Scientist: The target is a bacterial macro domain-containing protein.

Target sequence: MITYKKGDLLTDEAFALVNTVNTVGAMGKGIALAFKKAFPDNYLRYRTACLAGNVRVGELFVVPDSTLLMGQRLIINFPTKKDWRDPSEYEYVTMGLTKLRAFIQDNKITSLAMPALGCGNGGLNWDKVKPMIVEALRGLDCEIAVYEPA

Starting minibinder: MKENFILKRILENEETNYLVMQYESESGEIELELYLNEKTGEVKVALQDLETNEIRWKELTEEKKEKIKEIMKKGENGEKKTEIDVD

Computed backbone of the complex, before any changes:
Amino acid sequence: MITYKKGDLLTDEAFALVNTVNTVGAMGKGIALAFKKAFPDNYLRYRTACLAGNVRVGELFVVPDSTLLMGQRLIINFPTKKDWRDPSEYEYVTMGLTKLRAFIQDNKITSLAMPALGCGNGGLNWDKVKPMIVEALRGLDCEIAVYEPA
Amino acid sequence: MKENFILKRILENEETNYLVMQYESESGEIELELYLNEKTGEVKVALQDLETNEIRWKELTEEKKEKIKEIMKKGENGEKKTEIDVD
């Protein structure tokens, strides 16, 4: 079931949190900066993966994260652009959503929270991205919270 | 200019062969990320201005690369505070 929320994605209790990233290893603005501050281990793993060429548009980079209070969670780093200076591309979003659907099914993810992919500093239009998310993720046995642009 | 930096985090990523050390200046203004690829010996340094959050890769001479490796050995040996020349 897909629900829409406003507010701080990082406070969501979902098992999996989606972060929007580039492929060059920067988490310097927007939601990605908030993820860097909240999950510094994820940030360093993402950076080293970028340096090794292992983070690509149309693919997901997933990092397990755990705390004593929250238990094990997943951070799903979702590339929406290649360089942080570039705009996001709708094609990168649709390709990544195909992979996200498969990931949710293959790993039996029961709860997930995600941002408005590519719509912040990436410049994509939410009215176009929202139906892409619905089309890609409809019918999953997963509670999906989509955080709308402010 | 040299400044004291505090080691905040060490990550050894076996999948990428990178050893990473994250340092923050005592002033709280600068974050340094020191990278060593343990298979190739490649050294990289990123500097982040913590007020603006801008990050840039530094151009390194061979002399500076060797100095960075020495700093990283200190971090591996448990030294938390190290003087680093950010120029």

All structures and binding outcomes here are computed predictions, and none comes from a measurement.

The first trial is E31L/I55W. Binder E31 forms a salt bridge with target K36, while I55 grazes target Y43 and R47. What happens?

Colleague: Predicted binding is about the same, so the start remains the parent sequence, the best so far. L31 has no lasting target contact, W55 rests against target A26 and R47, and binder Q22 reaches target L44. The added packing may offset the lost salt bridge.

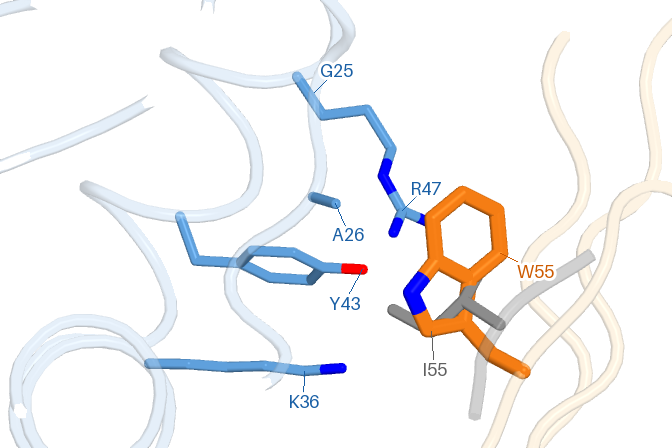
I55W near target A26, Y43 and R47, with the old side chain gray, the new one orange and target residues blue. Dashes in these pictures mark polar contacts in a single prediction; the text counts only contacts that most of the models share.

Scientist: What about Y18Q/E33N? Binder Y18 lies against target T48 and L51. E33 hydrogen-bonds to target Y43 and pairs with R47.

Colleague: The predicted effect is strongly negative, with no reliable placement of the binder. Losing the ring, the charge or both could be responsible.

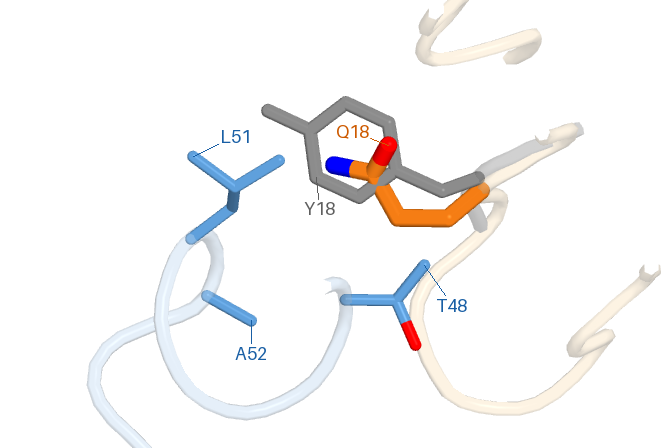
Y18Q overlaid on the parent pose, near target T48, L51 and A52.

Scientist: And E33R alone, changing that third-strand partner of target Y43 and R47?

Colleague: It is predicted to weaken binding greatly, and the binding mode becomes uncertain. A positive side chain facing target R47 probably turns attraction into repulsion.

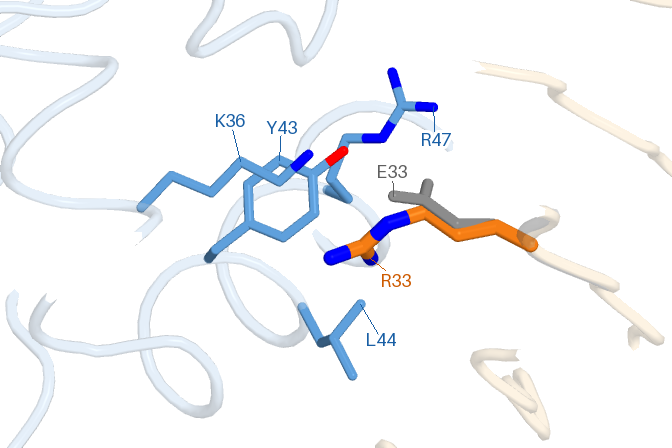
E33R overlaid on the parent pose, near target K36, Y43 and R47.

Scientist: E12L changes a first-strand residue with no stable target contact. How does it fare?

Colleague: The predicted effect is strongly positive, and E12L enters the parent sequence. L12 only brushes target R45, so the contacts don't explain the gain. Leucine might suit the binder's own strand better.

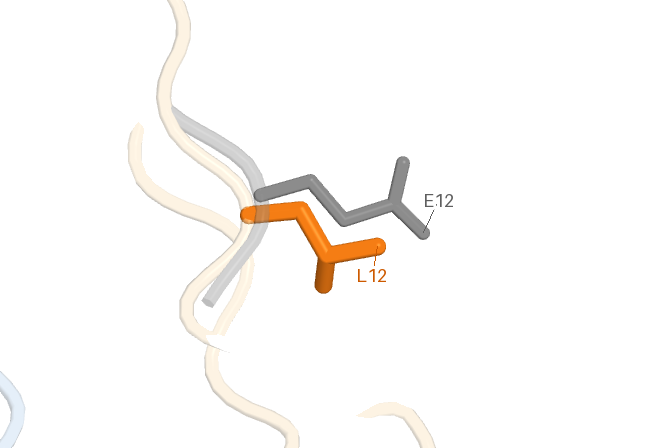
E12L, with no target residue close enough to show.

Scientist: Next is Y35E/I55V. Binder Y35, on the third strand, lies across target R47, T48 and L51, while I55 skims target Y43 and R47.

Colleague: Predicted binding is much weaker, and no dependable complex emerges. Replacing a broad ring with a carboxylate may remove important packing, though I55V could contribute.

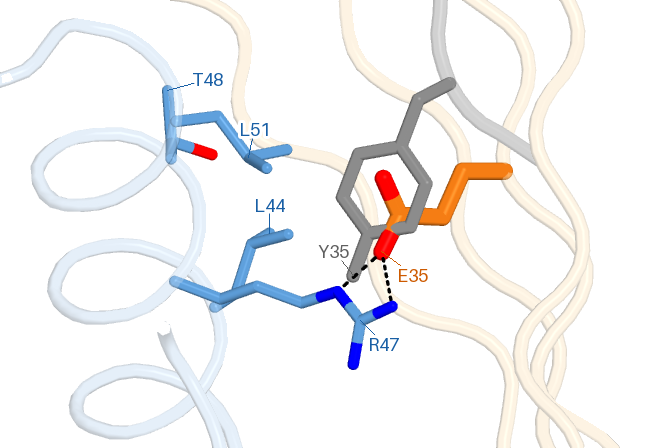
Y35E beside target L44, R47, T48 and L51.

Scientist: Y35T/Q48M changes the same tyrosine, plus the fourth-strand glutamine that hydrogen-bonds to target K36. What follows?

Colleague: A large negative effect is predicted, with the binder's position unresolved. Threonine is probably too short to replace the ring, and methionine cannot match glutamine's hydrogen bonding.

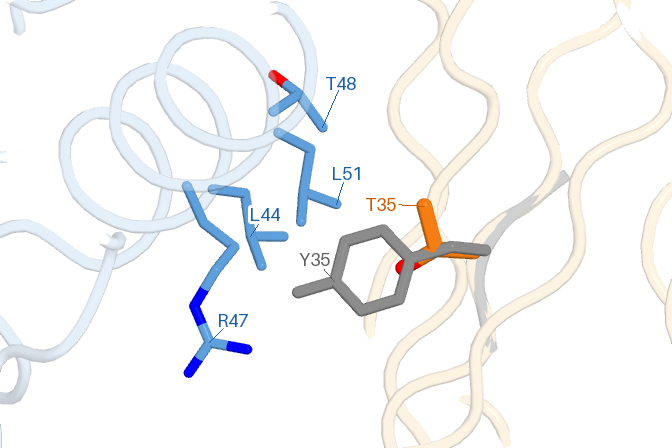
Y35T overlaid on the parent pose, near target R47, T48 and L51.

Scientist: What does Y18M do to the second-strand contact with target T48 and L51?

Colleague: The predicted effect is neutral, so the parent sequence stays. M18 touches only target T48. Binder K44 loses target L51, while binder E33 adds packing against target R47. A long hydrophobic side chain seems an adequate stand-in.

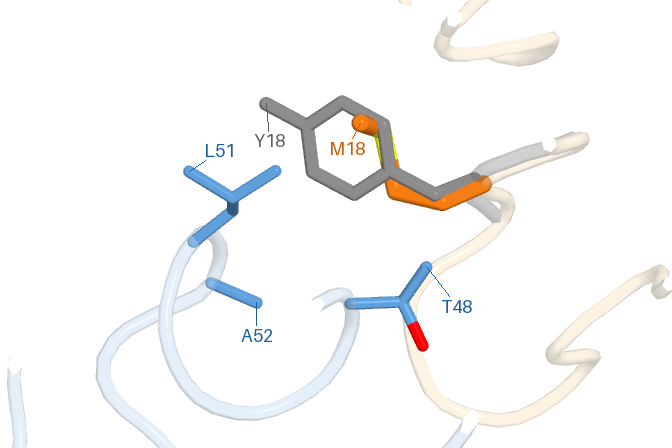
Y18M beside target T48, L51 and A52.

Scientist: And N13D? This first-strand asparagine touches target T48 and hydrogen-bonds to it.

Colleague: Predicted binding hardly moves, and the substitution is not kept. D13 preserves those contacts and adds a salt bridge to target R45, while binder N53 meets target G28. The cost of pulling water from the charges may cancel their attraction.

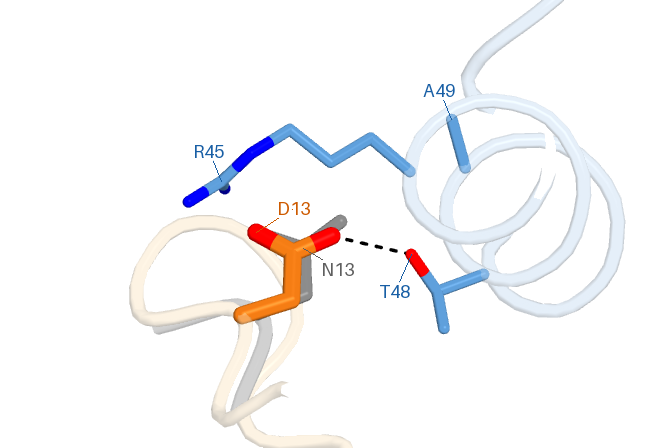
N13D beside target R45, T48 and A49.

Scientist: L11Q/Y35H changes the leucine against target L44 and R45, and the tyrosine against target R47, T48 and L51.

Colleague: Together they are predicted to weaken binding sharply, leaving no trustworthy arrangement. Both make packing residues more polar, which probably suits the target's exposed leucines poorly.

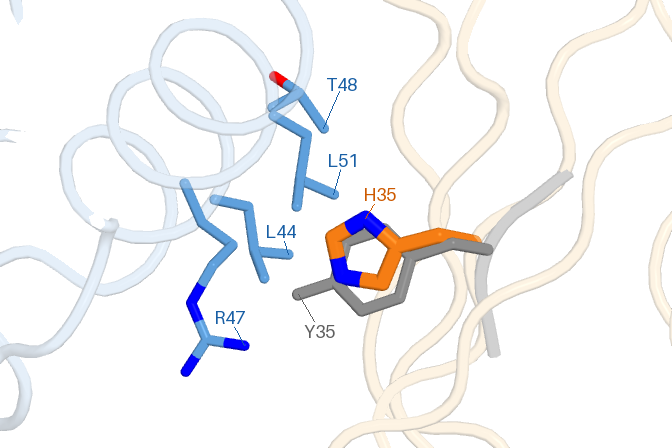
Y35H overlaid on the parent pose, near target L44, R47, T48 and L51.

Scientist: How about N13L/I55F? Binder N13 hydrogen-bonds to target T48, and I55, on the fifth strand, lightly contacts target Y43 and R47.

Colleague: There is little predicted change, and neither is retained. L13 meets target R45 and T48, and F55 covers target G25, A26 and R47. Nearby packing shifts, with binder Q22 and E33 gaining target L44 as binder V20 loses it. Gains and losses may balance.

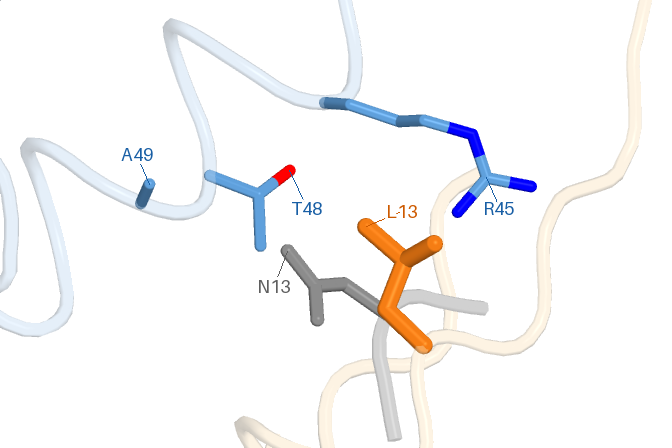
N13L beside target R45, T48 and A49.

Scientist: In V20A/N53H, the second-strand valine sits against target L44 and T48, and the fifth-strand asparagine against target L33. What is the result?

Colleague: The pair is predicted to strengthen binding, and both join the parent sequence. A20 only grazes the valine's partners, and H53 keeps target L33. Binder L11 gains target D41, and binder Y18 gains target A52. A smaller residue might let the sheet settle closer, but neither substitution is isolated.

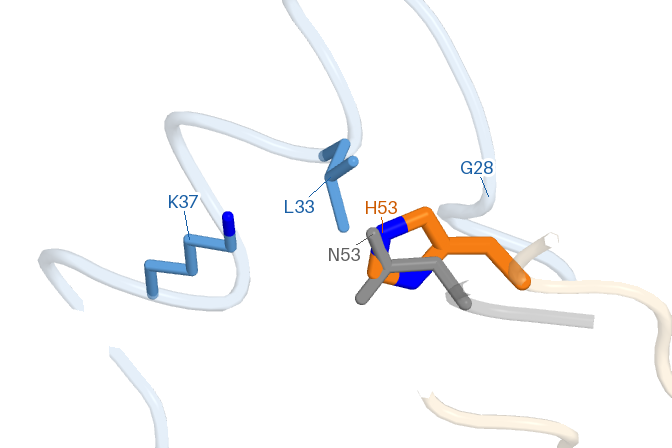
N53H beside target G28, L33 and K37.

Scientist: Then N13T/H53Y, changing the hydrogen-bond partner of target T48 and the histidine against target L33?

Colleague: The predicted effect is negative. T13 keeps the hydrogen bond and touches target R45, while Y53 keeps target L33 and hydrogen-bonds to K37. Binder L11 loses target D41, but the contacts don't clearly explain the decline.

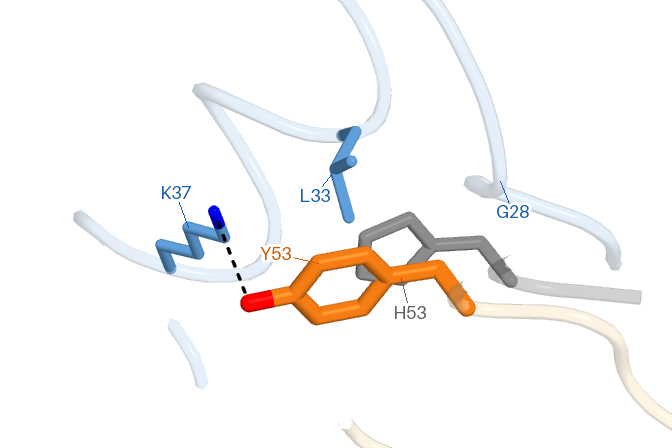
H53Y beside target G28, L33 and K37.

Scientist: What of Y18A/H53N? Binder Y18 now covers target T48, L51 and A52, and H53 touches target L33.

Colleague: Binding is predicted to weaken greatly. A18 reaches only target T48, whereas N53 still meets target L33. Lost bulk at binder position 18 is a plausible cause, given that methionine is tolerated, although the return to asparagine may also matter.

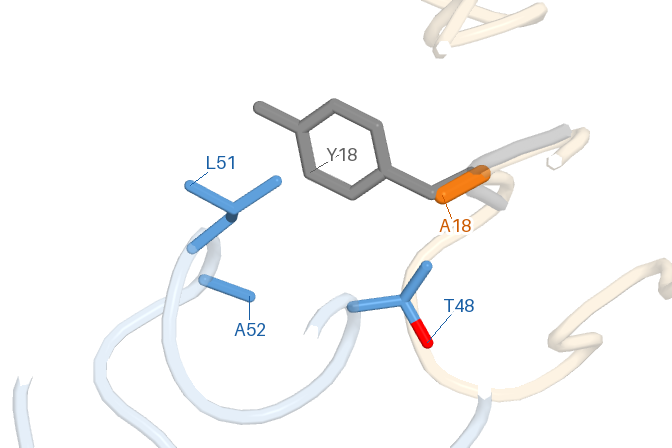
Y18A beside target T48, L51 and A52.

Scientist: Next is R9F/Q48E. Binder R9 rests on target P40 and L44 and forms a salt bridge with D41. Binder Q48 hydrogen-bonds to target K36.

Colleague: Predicted binding is essentially level, so the parent sequence stands. F9 retains only target P40, and E48 forms a salt bridge with target K36. One charge pair may compensate for the other.

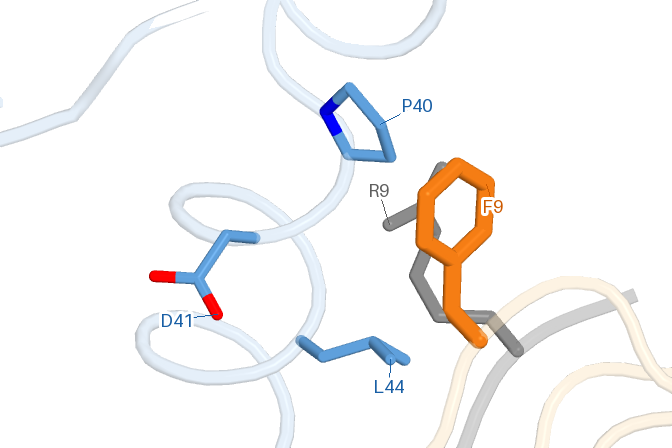
R9F beside target P40, D41 and L44.

Scientist: And K44L/I55E? Binder K44, on the fourth strand, leans on target L51, and I55 just reaches target R47.

Colleague: The predicted effect is strongly negative, without a credible docked structure. Those modest contacts don't explain it. Both substitutions make the binder more negative, which might disturb its sheet or its charge pairing.

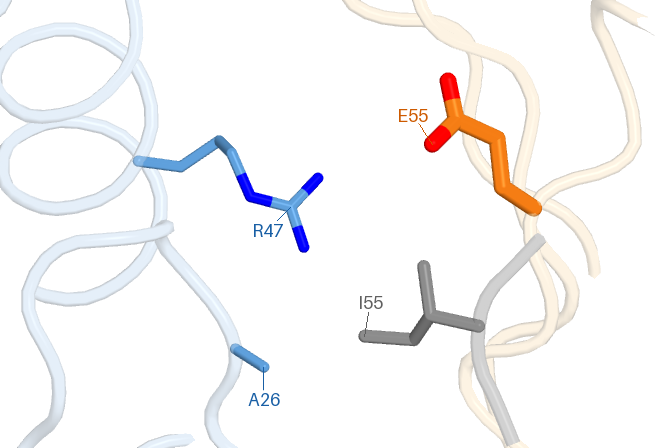
I55E overlaid on the parent pose, near target A26 and R47.

Scientist: E31D/Y35Q changes the salt-bridge partner of target K36 and the tyrosine that spans target R47, T48 and L51, hydrogen-bonding to R47.

Colleague: Much weaker binding is predicted, and the new contacts cannot be assigned. Aspartate has less reach and glutamine lacks the aromatic face, so either could contribute.

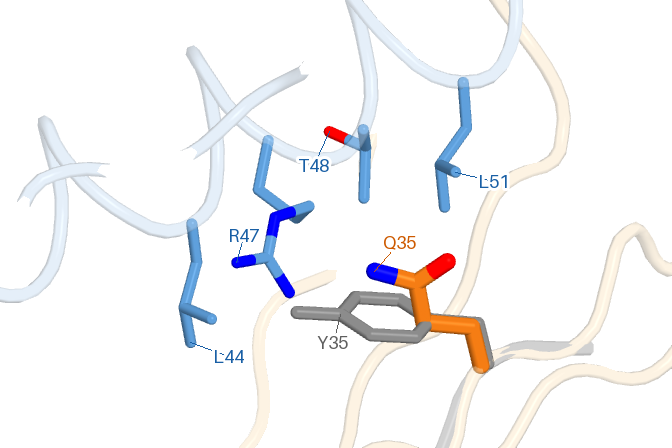
Y35Q overlaid on the parent pose, near target R47, T48 and L51.

Scientist: What about A20V/Y35E, changing that tyrosine along with the alanine that grazes target L44 and T48?

Colleague: The predicted effect is large and negative, with no settled binding mode. Valine is compatible with docking in earlier parent sequences, so suspicion falls mainly on Y35E.

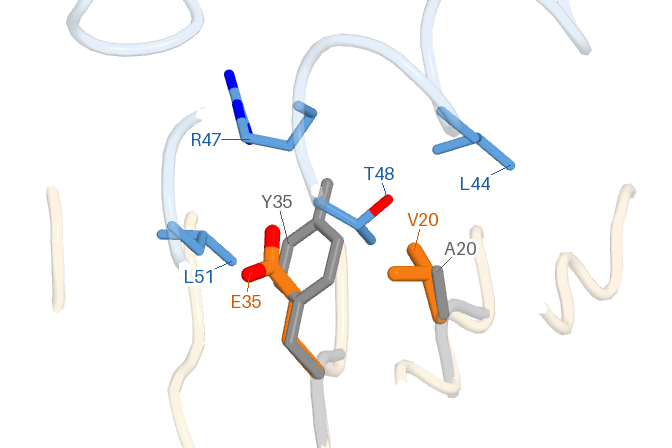
Y35E and A20V overlaid on the parent pose, near target L44, R47, T48 and L51.

Scientist: In I10V/N13D, binder I10 has no persistent target contact, and N13 hydrogen-bonds to target T48. How does that compare?

Colleague: It is predicted to bind about as well as the parent sequence, which stays. V10 remains out of contact. D13 again adds a salt bridge to target R45, while binder L11 loses target D41. The extra charge pair seems to offer little.

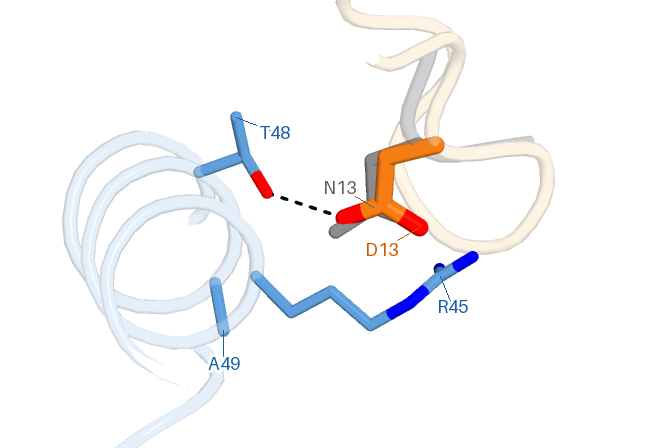
N13D near target R45, T48 and A49.

Scientist: And L12Y/Q48I? Binder L12 brushes target R45, and Q48 hydrogen-bonds to target K36.

Colleague: The predicted effect is positive, and both are carried forward. Y12 still only brushes target R45, I48 lightly touches target K36 and Y43, and binder E33 loses a salt bridge to target K36. The contacts don't account for the improvement. Tyrosine and isoleucine both favor strands, so they may steady the sheet.

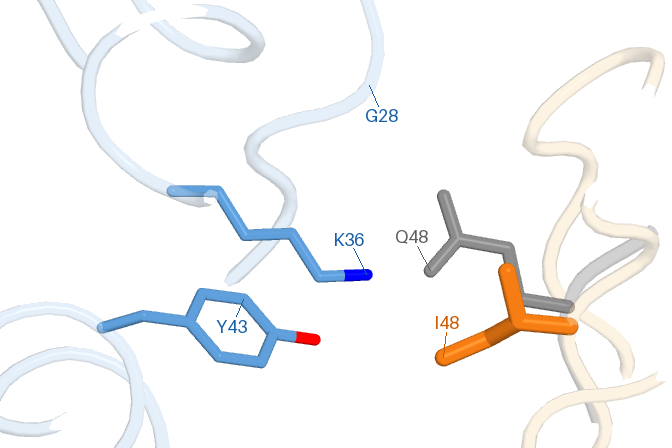
Q48I beside target G28, K36 and Y43.

Scientist: Which design is best overall?

Colleague: The one carrying E12Y/V20A/Q48I/N53H, which is predicted to bind far more strongly than the start and has a confidently modelled interface.

Final sequence: MKENFILKRILYNEETNYLAMQYESESGEIELELYLNEKTGEVKVALIDLETHEIRWKELTEEKKEKIKEIMKKGENGEKKTEIDVD

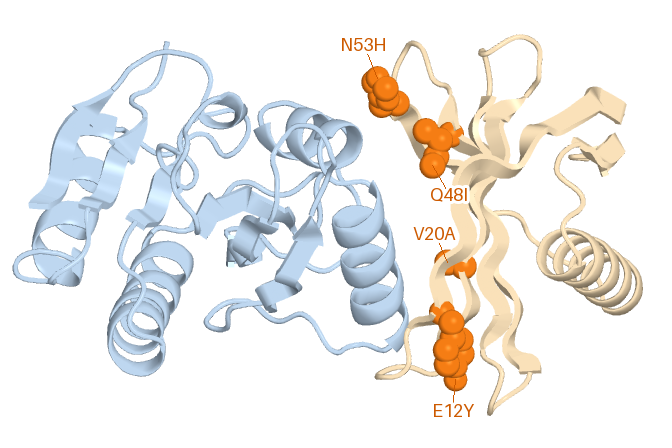
The whole final complex, with the target pale blue, the binder pale orange and side chains that differ from the start as orange spheres.

Scientist: So what does this target want from a binder?

Colleague: The predictions favor a sheet laid across the target helix running from P40 to A52. At its center, binder E33 supplies a negative charge for target R47 and a hydrogen bond to Y43. Binder Y35 covers target R47, T48 and L51. Every variant replacing it fares far worse, although each carries a second substitution. Binder position 18 suits a large packing residue, tyrosine or methionine, and L11 provides a hydrophobic partner for target L44.

Around that core, the favored binder combines a small A20 with H53, and Y12 with I48, each supported only as a pair. Binder R9 and E31 form salt bridges with target D41 and K36, but appear replaceable alongside other changes. The predictions argue against a positive charge at binder position 33, smaller polar residues at 35, and the combinations containing alanine or glutamine at 18. They also disfavor K44L/I55E and N13T/H53Y. Extra contacts at the edge do not by themselves mean stronger predicted binding.